# Reading a helical groove: substitutions in a minibinder against a YlbF family regulator

An arginine among leucines gives this site its character. The target is a YlbF family regulator, and the patch in question is built mostly from helices. Greasy side chains line much of it, with that arginine and several glutamates set among them. A binder here has to satisfy both oil and charge.

Target sequence: MNLEIYVGEIDERARELGNALARTDEYRALRQAIDAADKDRELVELRNRIHELETEIETSIRAGGEPDEDITKVYTELTEELQTKSGFQQLISAQANFEKVMFKVNETVTKGIEEGGDSRIILSS

Starting binder sequence: MKKEQIRLIFEVRRYVEEKLEKLGVSNEEAYFIISFIAEQLLKNYVTREEIDVFIYTLYYAFRDR

The predicted pose of the binder on its target:
């Protein structure tokens, strides 16, 4: 088998799959939720504040120490506040829906591998 | 959130950041990789809501760096 031709064929089929995925209602809803979250000033400010605390916590842990108790308390409070935002909840829901699509894709690819790998094994089952 | 849970979250965060950097992935690819790893490594240690926060905050930290 010419390895270069084989790799090119897989890439082309994967691109076609990606194009089909981009046209699903689930992907479009996920993109819309991401775009809406970027335009939600309150949500952006909250995630920037959380990011500052995450940087401080990460630095403390990398240094082999314990994060400041006051910093971890505020981090916990802000992450709980994030959970209450409708923009966050909509993004998580849209992500969950698209993950279901990707799970089905993975199952279908797996079935295709089994069918293409050894037809005698398939027939004996 | 307990101190041990916070430490675990940030150890997993570091692991994911290192993998994303090495792979050179797009934002869409990063979102799926973060989601997959968070589900596998955190699901027995933190709440689902805490996993959702992990995915969200790490994705935007990666995208916006």
């Amino acid at each position: 088998m010419n390895l270069e031709i084989y790799v090119g064929e897989i890439d082309e089929r994967a691109r076609e799959l990606g194009n089909a995925l981009a046209r699903t209602d689930e992907y479009r809803a996920l993109r819309q939720a991401i775009d809406a979250a970027d335009k939600d000033r309150e949500l952006v400010e909250l995630r920037n504040r959380i990011h500052e605390l995450e940087t401080e916590i990460e630095t403390s842990i990398r240094a082999g120490g314990e994060p400041d108790e006051d910093i971890t308390k505020v981090y916990t409070e802000l992450t709980e506040e994030l959970q209450t935002k409708s923009g966050f909840q909509q993004l998580i829901s849209a992500q969950a829906n698209f993950e279901k699509v990707m799970f089905k894709v993975n199952e279908t690819v797996t079935k295709g591998i089994e069918e293409g790998g050894d037809s005698r094994i398939i027939l004996s089952s | 959130m307990k101190k041990e849970q916070i430490r675990l979250i940030f150890e997993v965060r570091r692991y994911v950041e290192e993998k994303l950097e090495k792979l050179g992935v797009s934002n869409e690819e990063a979102y799926f990789i973060i989601s997959f790893i968070a589900e596998q490594l955190l699901k027995n240690y933190v709440t689902r809501e805490e996993i959702d926060v992990f995915i969200y905050t790490l994705y935007y930290a990666f995208r916006d760096r």

The arginine is the target's Arg47. Nearby are Leu82, Phe88 and Leu91, while Glu54, Glu58 and Glu99 supply negative charge. The binder is a 65-residue minibinder with three helices. At the start, its helix 1 placed Phe10 against the target's Ile57 and Ile61, and its helix 3 placed Val53 and Tyr56 against Leu82 and Phe88.

All structures and effects here were computed from modelled interfaces; none was measured in a lab. Each round altered the working design, which changed only when a variant was predicted to beat it.

## Round 1: R13S, Y31L, D52Y

In the binder's helix 1, Arg13 formed a salt bridge with the target's Glu54. Tyr31 in helix 2 hydrogen-bonded to Gln95, and Asp52 in helix 3 lay against Ile92. Incorporating all three substitutions was predicted to reduce affinity, so none was kept. Ser13 lost steady contact and Leu31 touched the target only lightly, though Tyr52 gained a hydrogen bond to Glu99. The lost salt bridge may have mattered most, but the trio can't be separated.

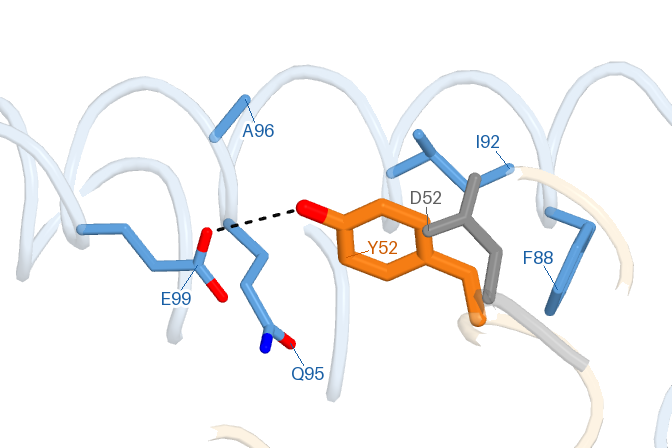
D52Y beside the target's Phe88, Ile92, Gln95, Ala96 and Glu99, with the old side chain in gray, the new one in orange and the target's residues in blue. Each close-up shows one of several predicted models, with close polar atoms joined by dashes; the description keeps to bonds found in a majority of the models.

## Round 2: K3R, F32L, R63P

Lys3 (helix 1) lightly touched the target's Glu66, Phe32 (helix 2) rested on Phe98, and Arg63 (helix 3) paired with Asp38. The predicted affinity flag for this trio read DOWN, and steeply; the working design stood. The model offered no trustworthy pose, so new contacts can't be read. Proline tends to disrupt helices, which makes R63P a plausible culprit.

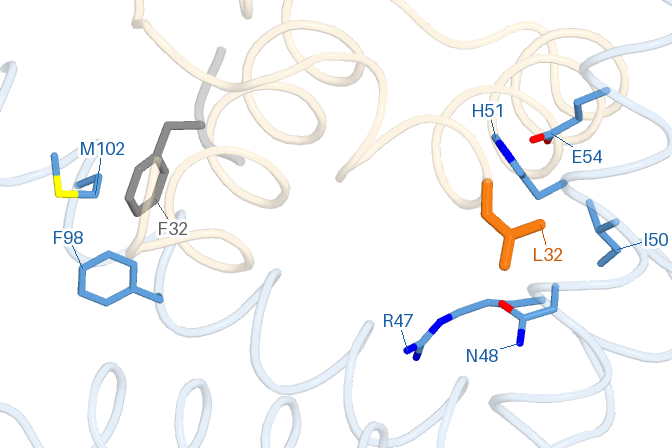
F32L laid onto the earlier design's pose, near the target's Arg47, Asn48, Ile50, His51, Glu54, Phe98 and Met102.

## Round 3: V53N, I55V, Y60F

All three positions are in helix 3. Val53 packed among the target's Thr79, Leu82, Gln83 and Phe88, Ile55 had no steady contact, and Tyr60 lay on Arg47. Set against the working design, the variant was predicted to be an equivalent binder, and it was not carried forward. Asn53 exchanged its packing for a hydrogen bond to Gln83, while Phe60 reached Ile34 and Leu91 as well as Arg47. Gains at 60 may have offset losses at 53.

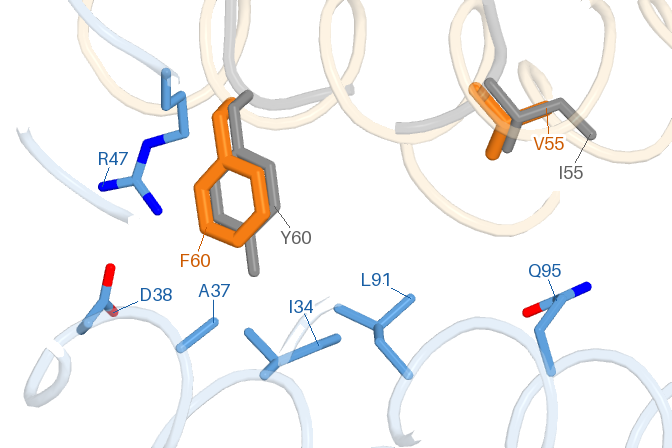
Y60F and I55V near the target's Ile34, Ala37, Asp38, Arg47, Leu91 and Gln95.

## Round 4: Y56W

Tyr56, in helix 3, packed on the target's Arg47, Leu82, Phe88 and Leu91. Incorporating Y56W was predicted to boost affinity, and it entered the working design. Trp56 kept Phe88 and Leu91, added Leu30, Ile34 and Gln95, and hydrogen-bonded to Gln95. The larger aromatic surface probably helped, even though contact with Arg47 and Leu82 was lost.

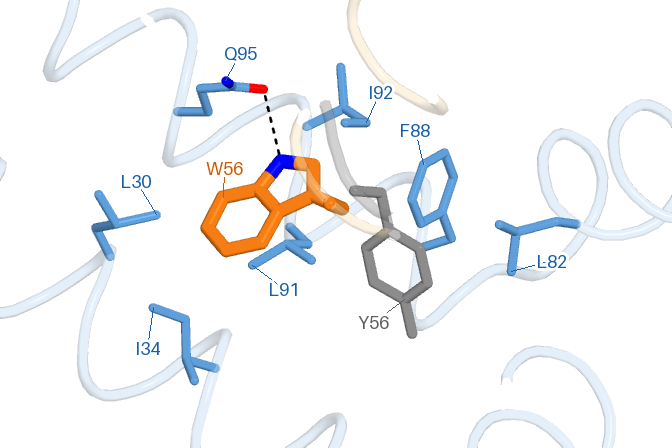
Y56W among the target's Leu30, Ile34, Leu82, Phe88, Leu91, Ile92 and Gln95.

## Round 5: I6K, R13Y, D64N

Ile6 (helix 1) packed on the target's Thr72. Arg13 now bridged to both Glu54 and Glu58, and Asp64 (helix 3) bridged to Arg47. The affinity flag was predicted DOWN by a wide margin, and nothing was kept. No reliable pose emerged. Tyr13 and Asn64 both lack the charge needed for those salt bridges, a likely part of the loss.

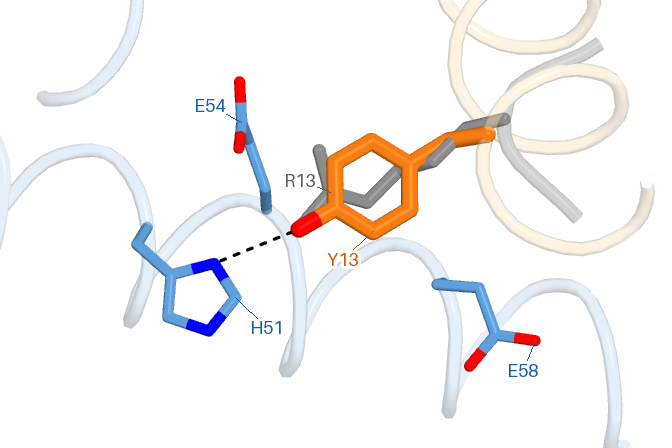
R13Y near the target's His51, Glu54 and Glu58.

## Round 6: F10Y

Phe10, in helix 1, packed on the target's Glu54, Ile57, Glu58, Ile61 and Tyr75. Against the working design, the F10Y variant was modelled as a much weaker binder, so Phe10 stayed. Tyr10 kept only Glu58 and Ile61, and the binder's Arg13 lost its salt bridge with Glu58. The added hydroxyl was probably a poor fit for such greasy surroundings.

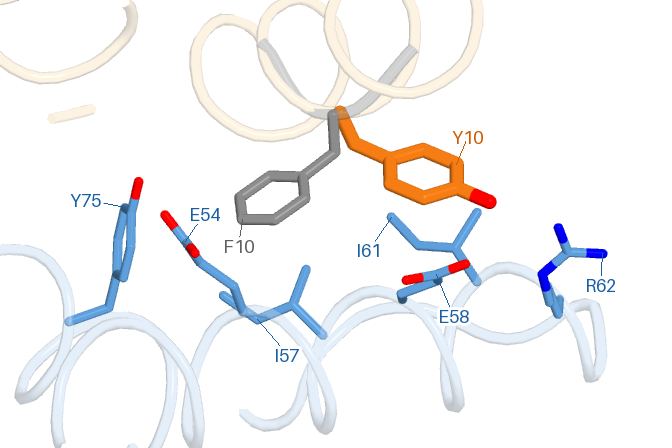
F10Y beside the target's Glu54, Ile57, Glu58, Ile61, Arg62 and Tyr75.

## Round 7: M1Y, F10R, Y60W

Met1, in the loop before helix 1, lightly touched the target's Thr76. Phe10 held the same five contacts as before, and Tyr60 packed on Arg47. Incorporating this trio was predicted to reduce affinity sharply; it was dropped. With no dependable pose, the cause stays open, though a charged arginine is an unlikely substitute for phenylalanine beside Ile57 and Ile61.

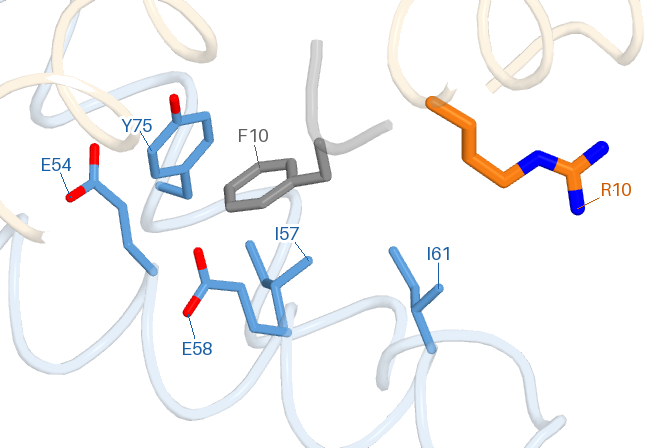
F10R laid onto the earlier design's pose, near the target's Glu54, Ile57, Glu58, Ile61 and Tyr75.

## Round 8: D52E, Y59F, R63L

These are helix 3 positions: Asp52 on the target's Ile92, Tyr59 lightly against Arg31, and Arg63 bridged to Asp38. The predicted affinity flag went DOWN, far down, and the working design was unchanged. Glu52 kept Ile92, Phe59 only grazed Ile34, and Leu63 found no steady contact. Losing the charge pair with Asp38 may explain some of the drop, but the three effects are entangled.

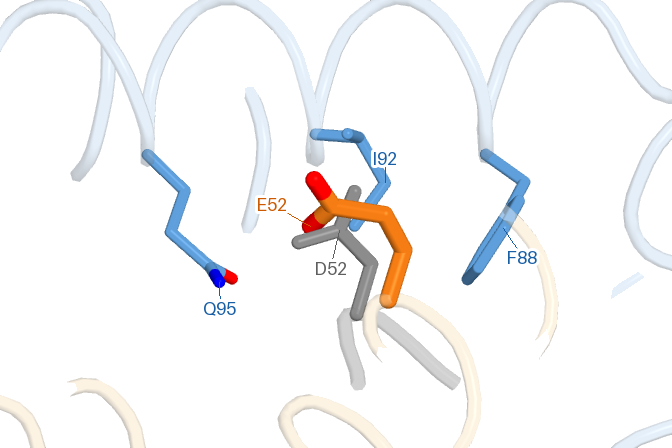
D52E near the target's Phe88, Ile92 and Gln95.

## Round 9: D52W, W56F, Y60D

Asp52 packed on the target's Ile92, Trp56 spanned Leu30 to Gln95 with its hydrogen bond, and Tyr60 lay on Arg47. The variant was predicted to be a far weaker binder than the working design and was set aside. Trp52 still met Ile92, and Phe56 touched Ala37, Arg47, Leu82, Phe88 and Leu91 but lost the bond to Gln95. Asp60 gained a salt bridge with Arg47 as the binder's Asp64 lost its own, so the new charge may have added little.

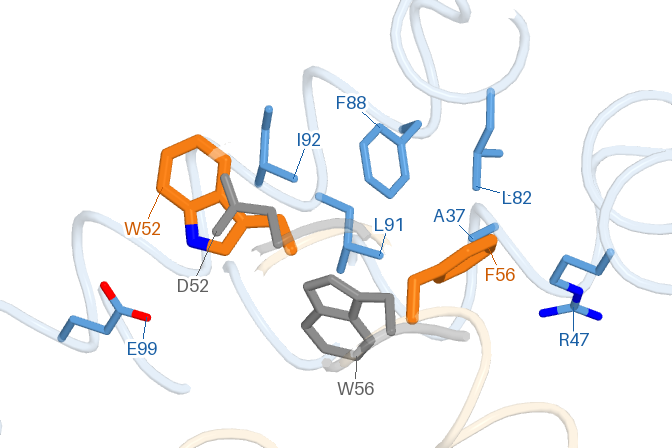
W56F and D52W near the target's Ala37, Arg47, Leu82, Phe88, Leu91, Ile92 and Glu99.

## Round 10: Y59E

Tyr59, in helix 3, made only light contact with the target's Arg31. Incorporating Y59E was expected to reduce affinity greatly, and Tyr59 was retained. Glu59 brushed Arg31 and Ile34, while Trp56 let go of Leu30 and picked up Leu43 and Arg47. These modest shifts don't account for so large a predicted loss.

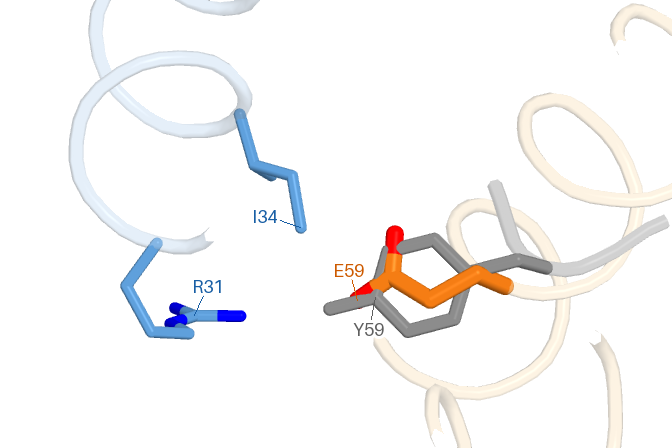
Y59E beside the target's Arg31 and Ile34.

## Round 11: F10M, Y31L, Y60F

Phe10 packed on the target's Glu54, Ile57, Glu58, Ile61 and Tyr75; Tyr31 lay on Leu30, and Tyr60 on Arg47. The predicted affinity flag read UP, and all three substitutions joined the working design. Met10 kept every contact except Glu58, Leu31 lightly touched Leu30 and Gln95, and Phe60 added Leu91. The binder's Ile6 also reached Ile57 and Tyr75. More greasy contact probably helped, but the credit is shared.

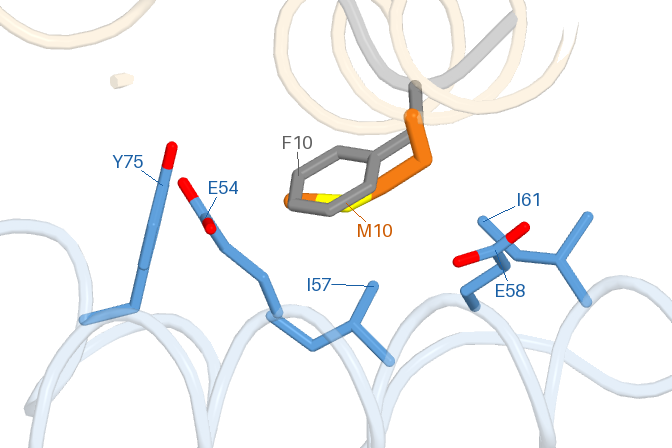
F10M near the target's Glu54, Ile57, Glu58, Ile61 and Tyr75.

## Round 12: M1L, V53A, R63F

Met1 packed on the target's Tyr75 and Thr76, Val53 on Thr79, Leu82, Gln83 and Phe88, and Arg63 bridged to Asp38. Compared with the working design, this variant was modelled as a much weaker binder and went no further. Leu1 kept its contacts, Ala53 only skimmed its four, and Phe63 had no steady partner. The smaller alanine and the missing salt bridge are both reasonable suspects.

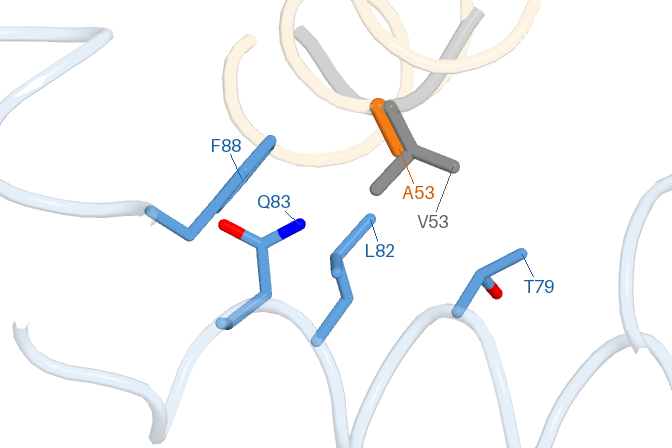
V53A near the target's Thr79, Leu82, Gln83 and Phe88.

## Round 13: S35E, D52W, F60D

Ser35 (helix 2) hydrogen-bonded to the target's Gln95, Asp52 packed on Phe88 and Ile92, and Phe60 on Arg47 and Leu91. Incorporating the trio was predicted to lower affinity by a large amount; all three were rejected. Trp52 spread across Leu30, Ile34, Leu91, Ile92 and Gln95, while Trp56 lost Leu30 and Ile34. Asp60 bridged to Arg47 but gave up Leu91. Crowding between two bulky tryptophans may have contributed.

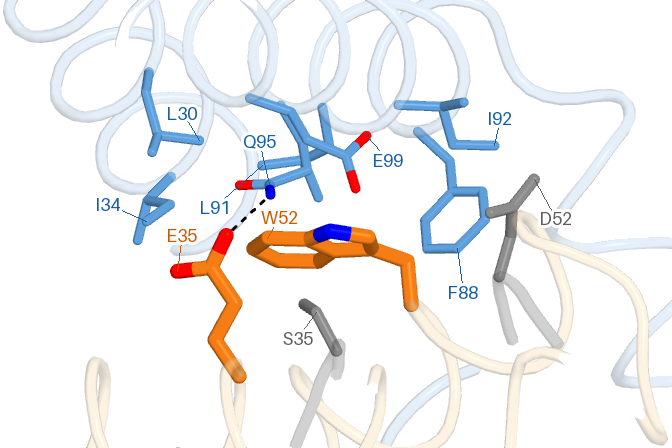
D52W and S35E near the target's Leu30, Ile34, Phe88, Leu91, Ile92, Gln95 and Glu99.

## Round 14: R7D, S35P, E39L

Arg7 (helix 1) packed on the target's Ile61 and bridged to Glu66. In helix 2, Ser35 hydrogen-bonded to Gln95 and Glu39 sat near the like-charged Glu99. The affinity flag was predicted steeply DOWN, leaving the working design as it was. No pose was firm enough to interpret. An aspartate facing Glu66 and a proline within a helix both look unfavorable.

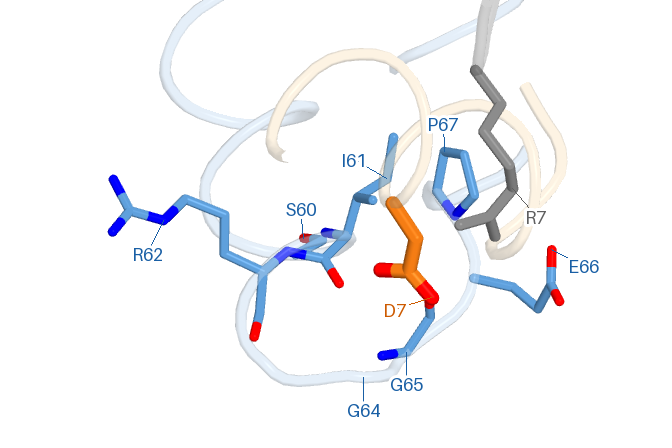
R7D laid onto the earlier design's pose, near the target's Ser60, Ile61, Arg62, Gly64, Gly65, Glu66 and Pro67.

## Round 15: E17L, F36V, A38I

Glu17 (helix 1) sat near the target's like-charged Glu58, while Phe36 and Ala38 (helix 2) had no steady contact. Beside the working design, the variant was predicted to be an equivalent binder, and it was not adopted. Val36 met Phe103, whereas Leu17 and Ile38 touched nothing steadily. With so little contact at stake, a small effect is unsurprising.

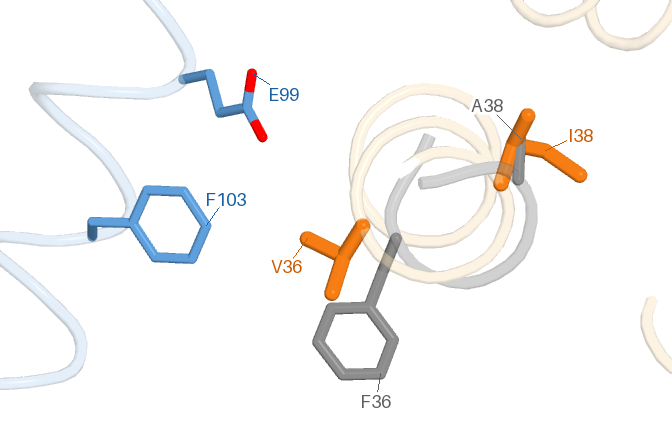
F36V and A38I near the target's Glu99 and Phe103.

## Round 16: E39R, W56Y, T57M

Glu39 sat near the target's like-charged Glu99. Trp56 packed on Leu30, Ile34, Phe88, Leu91 and Gln95, with a hydrogen bond to the last, and Thr57 grazed Ile50, Glu54 and Leu82. Incorporating all three was predicted to boost affinity, and all were carried forward. Arg39 lightly touched Glu99, Tyr56 held Leu82, Phe88 and Leu91, and Met57 packed on Arg47, Ile50, His51 and Glu54. Methionine's added bulk may have repaid what Trp56 gave up, though no single change can claim the gain.

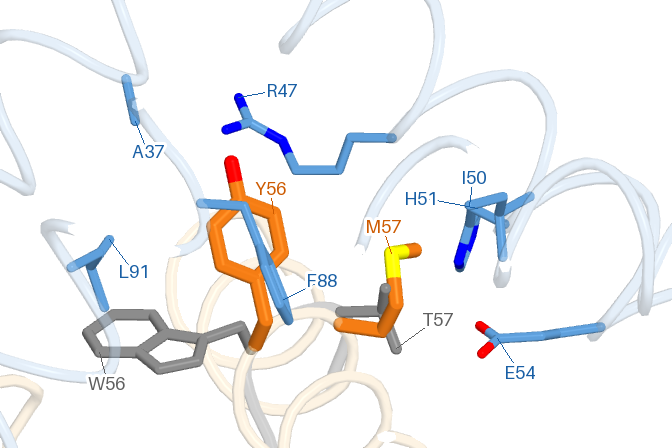
W56Y and T57M near the target's Ala37, Arg47, Ile50, His51, Glu54, Phe88 and Leu91.

## Round 17: K3N, I9E, F60W

In helix 1, Lys3 bridged to the target's Glu66 and Ile9 grazed Tyr75; in helix 3, Phe60 packed on Arg47 and Leu91. The predicted affinity flag was DOWN, again by a large margin, and none was kept. The pose was too uncertain to read. Neutral Asn3 could not maintain the salt bridge, one possible factor among three.

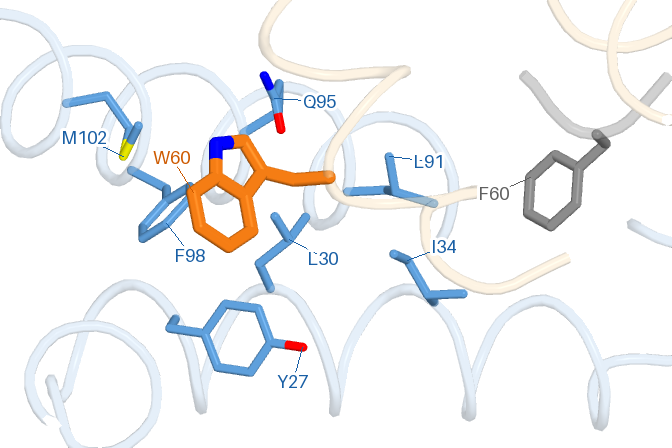
F60W laid onto the earlier design's pose, near the target's Tyr27, Leu30, Ile34, Leu91, Gln95, Phe98 and Met102.

## Round 18: F32Y

Phe32, in helix 2, packed on the target's Glu99 and Met102. The F32Y variant was predicted to bind about as well as the working design, so Phe32 remained. Tyr32 kept both contacts, which fits the near-tie. Elsewhere, the binder's Arg14 lost a salt bridge with Glu58.

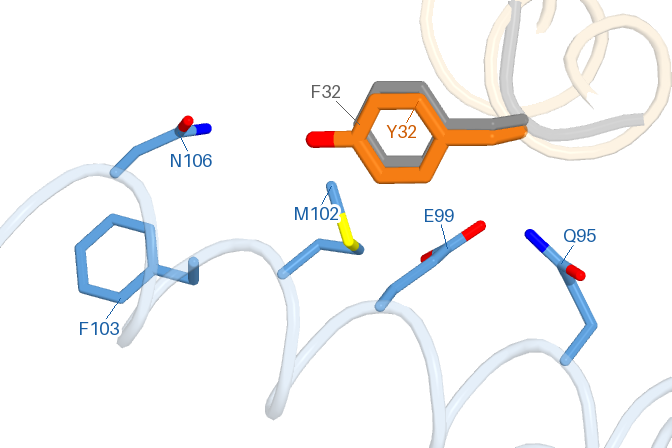
F32Y near the target's Gln95, Glu99, Met102, Phe103 and Asn106.

## The final design

The best design overall was the one from round 16, predicted to bind far better than the start. It carries F10M, Y31L, E39R, T57M and Y60F; position 56 has returned to its original tyrosine.

Final binder sequence: MKKEQIRLIMEVRRYVEEKLEKLGVSNEEALFIISFIARQLLKNYVTREEIDVFIYMLYFAFRDR

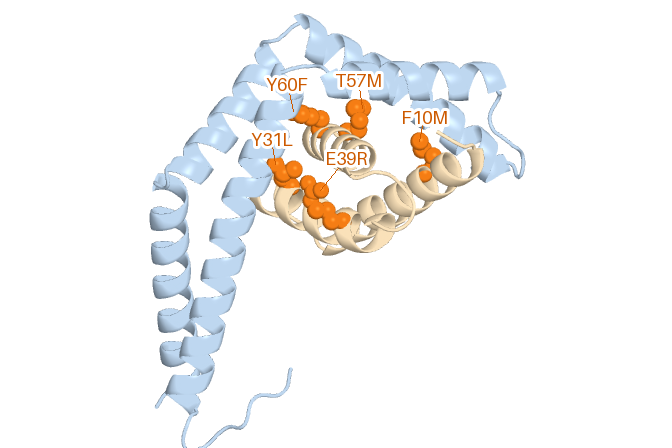
The whole final complex, with the target in pale blue, the binder in pale orange and side chains that differ from the start as orange spheres.

## What this target wants from a binder

The predictions favor a greasy, flexible or aromatic side chain at binder position 10, against the target's Ile57, Ile61 and Tyr75. Phenylalanine and methionine both served there; tyrosine alone was costly, and arginine appeared in a failed trio.

Position 56 favors an aromatic to meet Phe88 and Leu91. Tryptophan helped on its own, yet tyrosine returned in a successful trio, so the best choice seems to depend on its neighbors. Phenylalanine suits position 60, beside Arg47 and Leu91; aspartate and tryptophan there appeared only in losing trios. Valine at 53 and methionine at 57 also fill the groove, though neither was tested alone.

Charge matters around the greasy core. The predictions favor keeping Arg13 for Glu54 and Glu58, Arg63 for Asp38, and basic residues at 3 and 7 near Glu66. Every replacement at 13 and 63 fell in a losing trio, so the evidence is consistent but indirect.

Avoid glutamate at 59, which was harmful alone for reasons the contacts don't show. Be wary of changing Asp52, and of proline in the helices, since both featured only in losing combinations. Position 32 accepts phenylalanine or tyrosine, and 17, 36 and 38 tolerated a joint change, so they look like places for freedom rather than for gains in predicted affinity.